# Antibody substitutions against a Roadblock/LAMTOR2 domain

The target is a Roadblock/LAMTOR2 domain-containing protein from Nitrososphaerota incertae sedis.

Target sequence: MESEKYHKIYETIQNIDSKIRFITIIDYEGRLLFGGQKEGVSNYLKPDHQKESLRHAMDAWKLRDKFSNYIGKGKYAVVEYEKIKRISIPFEENKMIYLTTEVDADHQSIVNSILKLVE

Starting antibody Fv, numbered sequentially within each chain: VH: QITLKESGPTLVKPTQTLTLTCTFSGFSASHFNFKVSWIRQPPGKALEWLASINYKDKTTNNPSLKSRLTVTKDTSKNQVVLTMTNMDPVDTATYYCARPLNLGGIPVGLDVWGQGTLVTVSS VL: DIQMTQSPSSLSTSVGDRVTITCRASQGINHYLAWYQQKPGKAPKLLIYAADSLLSGVASRFSGSGSGTDFTFTISSLQPEDVATYFCQQYQSTPWTFGQGTKLEIK

Backbone model:
């Protein structure tokens, strides 16, 4: 079942690093398919802004994907803010794993682990 | 339309076990955002959160009552069941089930409540 | 556990007046605060979540503000139908806890 698959992926990612804050799987419209705020960790964004942020993450990915015919498929994106890092990793044909971490997280190690998981 | 309704006995004797059923409709017990919470309100007092159950049957109980509380879910019947052991007159309260709202993967408050059922614990 | 302290415990005022109720958390809860209205014999009704976000269908005279530990609930112009008890609730961490309530009456 799709939700059991997503649940296993979510739990595996949650266990990669204690500095992960938020983990979701979203569709091509930025709609939430699975996941959310890690238990015990607060989100800086209010719920309406977090919903908007998911859609914007997918929209930004679509813009970058326009160049794939020239420079190859996008592998991941990391955007660092003063308080958090936002990480986007393509998943299946029309989905994304979107997560956030603490600013001092080793994002490259986290990304590498997730890429191995979804390959 | 989303609804929740509590059912069960309205009078319980001290030391007996209380069983309350929350019957819900308009949302799925299989959805990953599914959660139902039990809350009580003693007459004239503040609301007290008792327990919650999620789509995977994971429960979280108020530590002050955790040994007395069991929460289960029957997905086929759209029911959540609270069992509370060793009832005492101080447990006299209106008992509610309620559903939290979730937006963008973040919980918000309890947006849909049942009407509540008064449970009196008396000899 | 996070304690929620409301002030005042009761309030009597006139139709059209501005009503202000405060809620203080014993430790930081960021924006994870909700406000509820409860009329006698009825279940609580969610009005505001995330400290200041008005639930769809709730009248615009209700508002909330604050973050961290200090929060304010305001009715800009009291209406007769607003007679109720109002509660804050934190939902940052379990056990979720509620304020003791503020009973609002009309003179």

All structures and outcomes here are computed predictions, and experiments might show different effects on binding.

## CDR-H2 and the CDR-H3 glycines

Problem: How does heavy-chain Y55I, in CDR-H2, compare with the start?

Solution: It scores below the start, which remains the running best. Tyrosine hydrogen-bonds to target H7 and lies against F34. Isoleucine's side chain cannot form that bond, a plausible cost, though the variant's placement is uncertain.

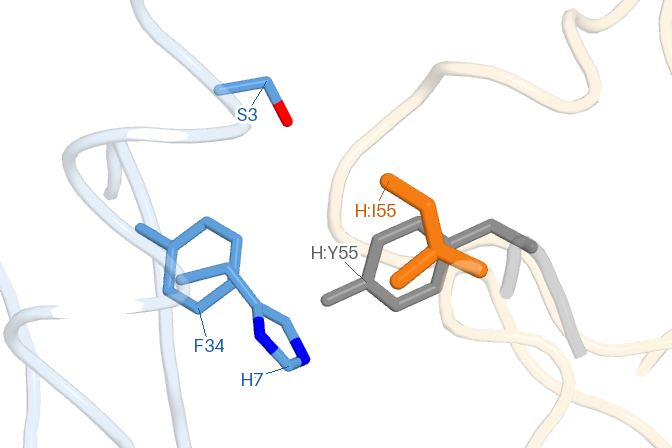
Heavy-chain Y55I, old side chain gray and new orange, with target S3, H7 and F34 in blue. These views use one predicted model apiece and draw its polar contacts as dashes; the text goes by what most predictions agree on, which may be fewer bonds.

Problem: What does heavy-chain G105L do in CDR-H3?

Solution: The variant scores far below the running best. Glycine's backbone hydrogen-bonds to that of target Q37, while the leucine variant cannot be placed reliably. So close an approach may leave no room for a side chain.

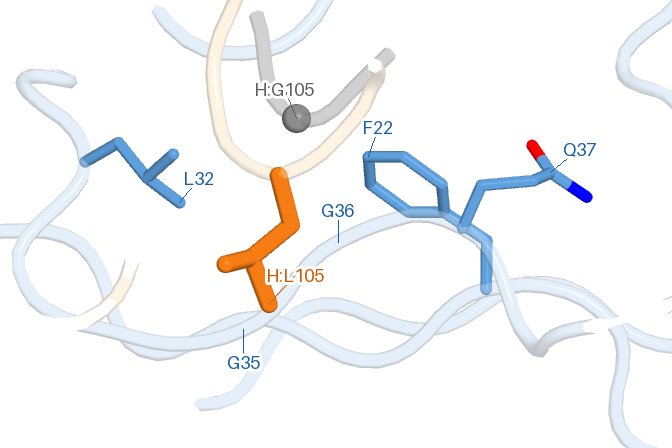
Heavy-chain G105L, laid onto the earlier pose, near target G35, G36 and Q37.

Problem: What about neighboring heavy-chain G104D?

Solution: This also scores far below the running best. Glycine only grazes target F22, L32, P47, Q50, K51 and L54. Aspartate yields no dependable pose, perhaps because burying a charge in this partly hydrophobic patch is costly.

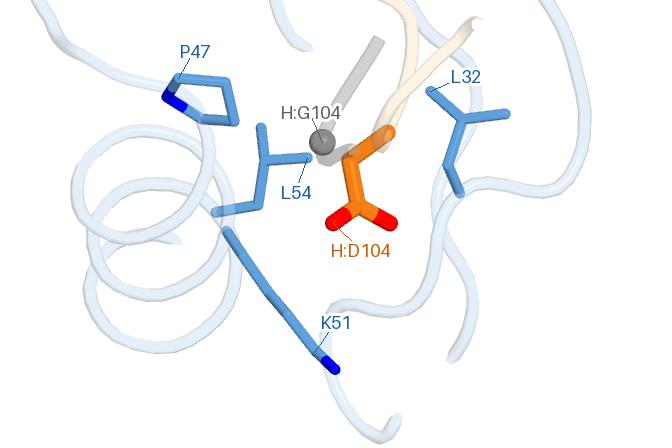
Heavy-chain G104D beside target L32, P47, K51 and L54.

## Around target N43

Problem: How does light-chain Y32H fare in CDR-L1?

Solution: It scores about level with the running best and is not kept. Either ring rests on target S42 and hydrogen-bonds to the N43 backbone, so histidine seems to fill the same role, despite contact shifts elsewhere.

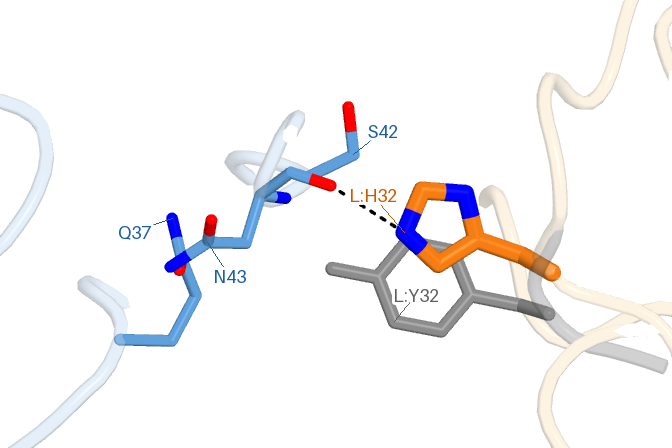
Light-chain Y32H with target Q37, S42 and N43.

Problem: What follows from heavy-chain I106Q in CDR-H3?

Solution: The variant scores far above the running best and replaces it. Isoleucine touches target N43, P47 and Q50, whereas glutamine retains only P47. A polar amide may suit these largely polar surroundings, but the contacts do not explain so large a gain.

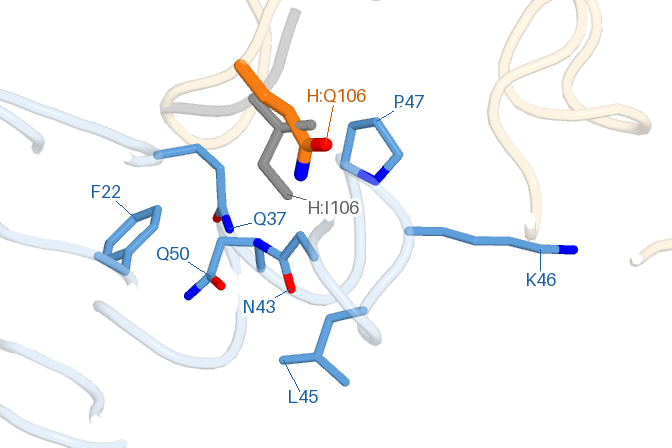
Heavy-chain I106Q among target N43, L45, P47 and Q50.

## The surface around target L32

Problem: Where does heavy-chain F32V, in CDR-H1, rank?

Solution: It scores below the running best. Phenylalanine spans target L32, L33, F34 and G35, while valine meets Y10 and F34 and is probably too small to cover the loop. Heavy-chain Y55 and K56 also lose their contacts with target H7.

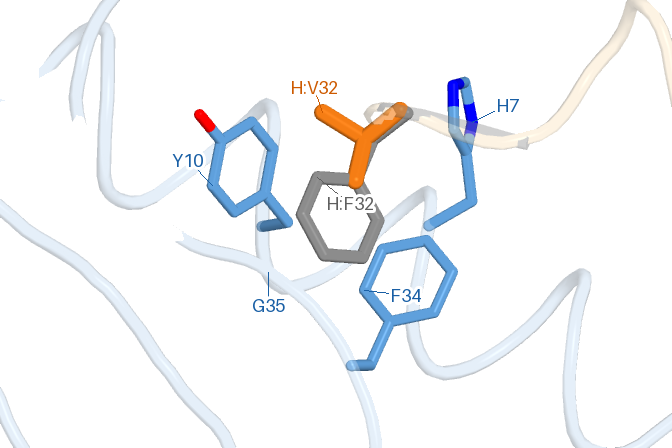
Heavy-chain F32V, the old binder laid onto the new pose, with target H7, Y10, F34 and G35.

Problem: What is the effect of heavy-chain G104Y?

Solution: Scoring above the running best, it is carried forward alongside heavy-chain I106Q. Tyrosine settles against target P47, Q50 and K51, which glycine merely brushes, suggesting that the ring fills vacant space. Heavy-chain K56 also gains a salt bridge to target E4.

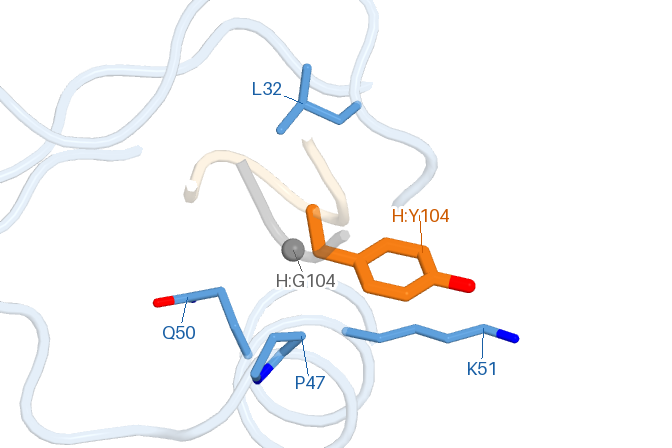
Heavy-chain G104Y with target L32, P47, Q50 and K51.

Problem: How does heavy-chain Y55R + Y104F compare?

Solution: The pair scores far below the running best. Arginine still hydrogen-bonds to target H7, and phenylalanine adds target F22, L32, L54 and a backbone bond to Q37. However, heavy-chain F32 leaves target L32 and L33. That loss may matter, but neither substitution can be blamed alone.

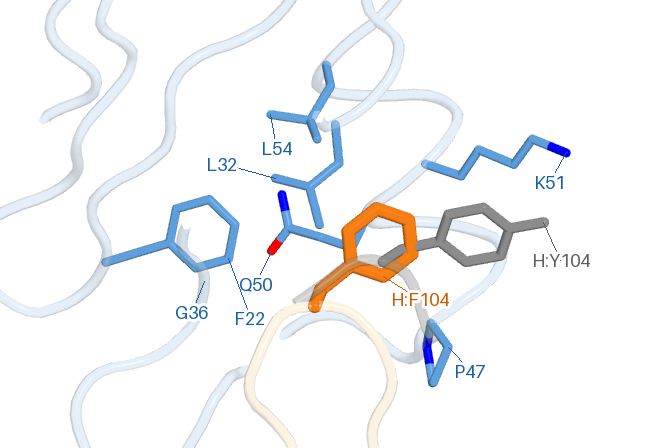
Heavy-chain Y104F amid target F22, L32, P47, Q50, K51 and L54.

Problem: What happens with heavy-chain F32E?

Solution: This variant scores far below the running best. Glutamate keeps target F34 and hydrogen-bonds to the G35 backbone, but gives up L32 and L33. As with valine, hydrophobic coverage shrinks, and a charge here probably adds to the cost.

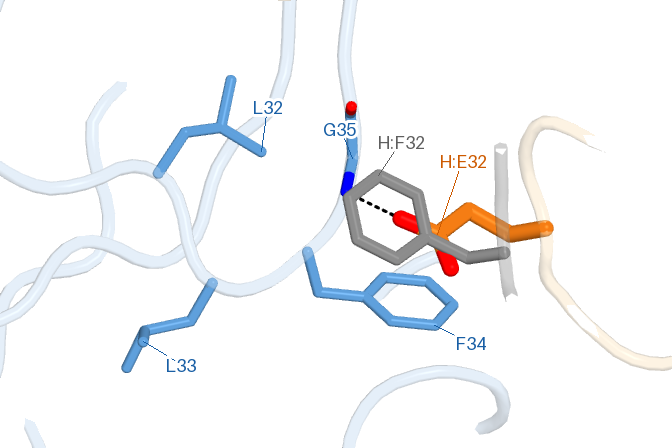
Heavy-chain F32E beside target L32, L33, F34 and G35.

## Contacts with target Q37 and H7

Problem: What comes of heavy-chain G105P + light-chain Y32M?

Solution: Together they score far below the running best, with no trustworthy pose. The original residues hydrogen-bond to the target backbone at Q37 and N43, respectively. Proline lacks a backbone NH and methionine lacks a polar ring, so either could be responsible.

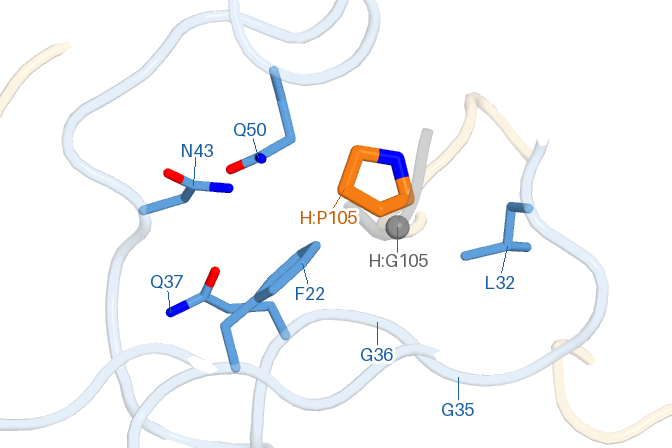
Heavy-chain G105P near target G35, G36, Q37 and N43.

Problem: Where does heavy-chain Y55L + V108F land?

Solution: It scores far below the running best. Leucine loses the hydrogen bond to target H7, while phenylalanine in CDR-H3 touches target P47 as valine does. Heavy-chain G105 also loses its bond to target Q37. The missing bonds probably hurt, though the substitutions' effects cannot be separated.

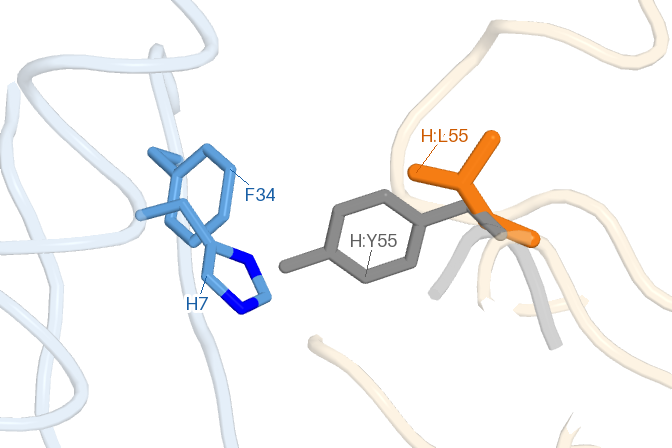
Heavy-chain Y55L with target H7 and F34.

Problem: How does heavy-chain K56A fare in CDR-H2?

Solution: It roughly ties the running best, so lysine stays. Alanine forfeits the salt bridge to target E4 and scarcely reaches H7, suggesting that these lysine contacts contribute little.

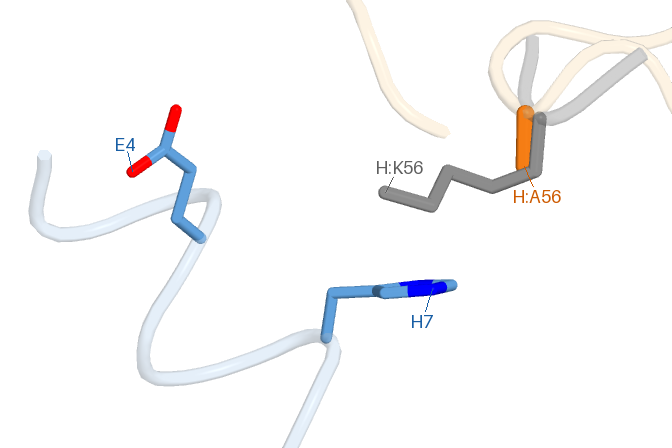
Heavy-chain K56A with target E4 and H7.

## Along target S42 to L54

Problem: What does light-chain D52W do in CDR-L2?

Solution: The variant scores below the running best. Aspartate forms a salt bridge with target K46, whereas tryptophan simply leans on it. Charge pairing appears more useful here than bulk.

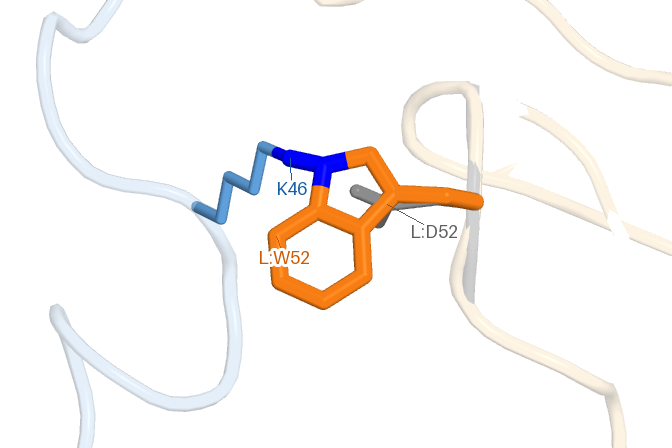
Light-chain D52W beside target K46.

Problem: What about light-chain Y32W?

Solution: It scores below the running best. Tryptophan preserves the contact with target S42 and the bond to the N43 backbone, and adds packing against N43. The contacts leave the drop unexplained.

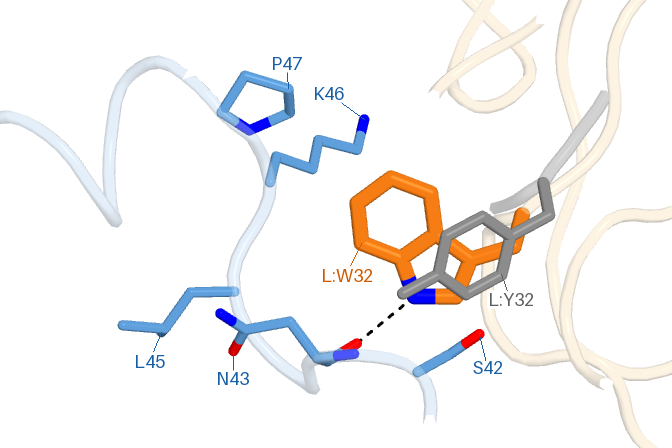
Light-chain Y32W with target S42, N43 and K46.

Problem: How does heavy-chain Q106Y compare?

Solution: Tyrosine scores far below the running best. Both residues touch target N43 and P47, but in this background glutamine also hydrogen-bonds to the target L45 backbone. The rigid ring loses that bond, which may account for the fall.

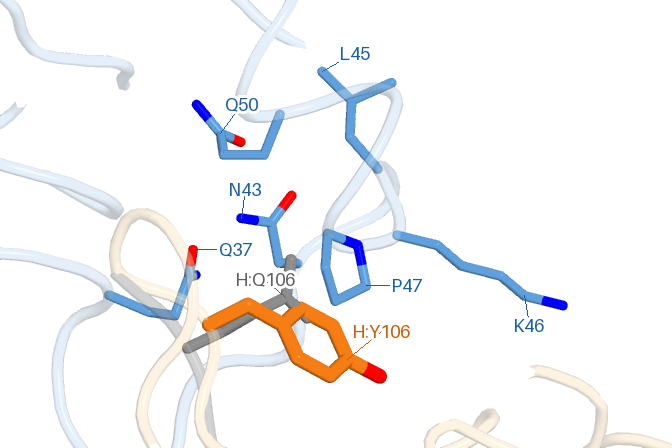
Heavy-chain Q106Y among target N43, L45 and P47.

Problem: What results from heavy-chain P100V + Y104W, both in CDR-H3?

Solution: The pair scores above the running best and takes its place. Tryptophan keeps target P47, Q50 and K51 and extends to R31, L32 and L54. Neither residue at heavy-chain 100 makes lasting target contact. The broader ring is a plausible cause, though valine could contribute by altering the loop's shape.

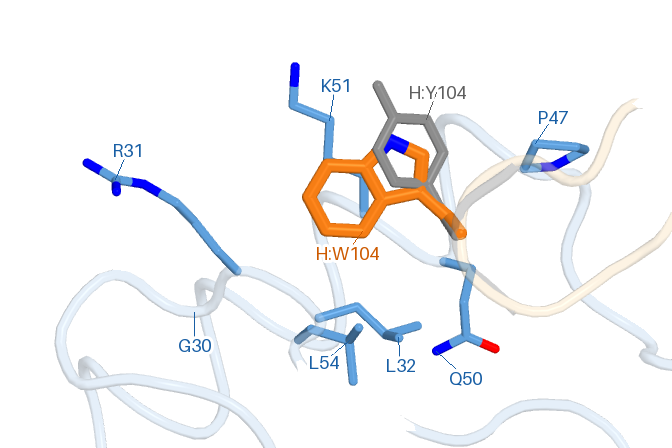
Heavy-chain Y104W with target R31, L32, P47, Q50, K51 and L54.

## The whole interface

The overall best carries heavy-chain P100V + G104W + I106Q. It scores far above the start, and its interface is predicted with confidence.

Final sequence: VH: QITLKESGPTLVKPTQTLTLTCTFSGFSASHFNFKVSWIRQPPGKALEWLASINYKDKTTNNPSLKSRLTVTKDTSKNQVVLTMTNMDPVDTATYYCARVLNLWGQPVGLDVWGQGTLVTVSS VL: DIQMTQSPSSLSTSVGDRVTITCRASQGINHYLAWYQQKPGKAPKLLIYAADSLLSGVASRFSGSGSGTDFTFTISSLQPEDVATYFCQQYQSTPWTFGQGTKLEIK

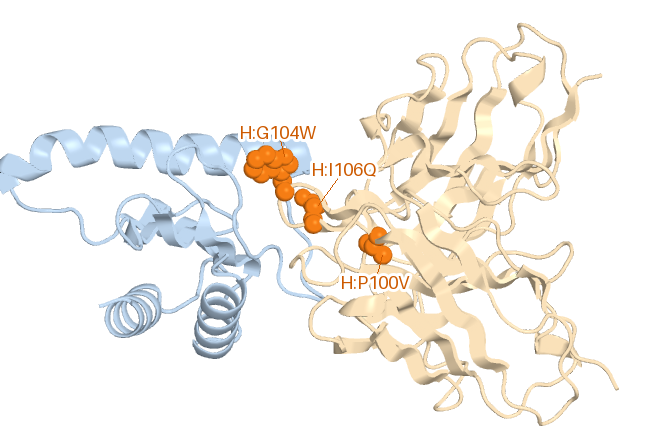
The final complex, target pale blue and binder pale orange, with side chains that differ from the start as orange spheres.

The predictions favor a heavy-chain CDR-H3 with tryptophan or tyrosine at 104 against target P47, Q50 and K51, glycine at 105 for backbone pairing with target Q37, and glutamine at 106 beside the target L45 backbone. Around it, they favor heavy-chain F32 across target L32 to G35, heavy-chain Y55 at target H7, tyrosine or histidine at light-chain 32 by target N43, and acidic light-chain D52 opposite target K46. Heavy-chain K56 appears dispensable.

They disfavor acidic residues at heavy-chain 32 and 104, a small side chain at heavy-chain 32, replacing heavy-chain Y55 or G105, isoleucine or tyrosine at heavy-chain 106, and tryptophan at light-chain 32 or 52.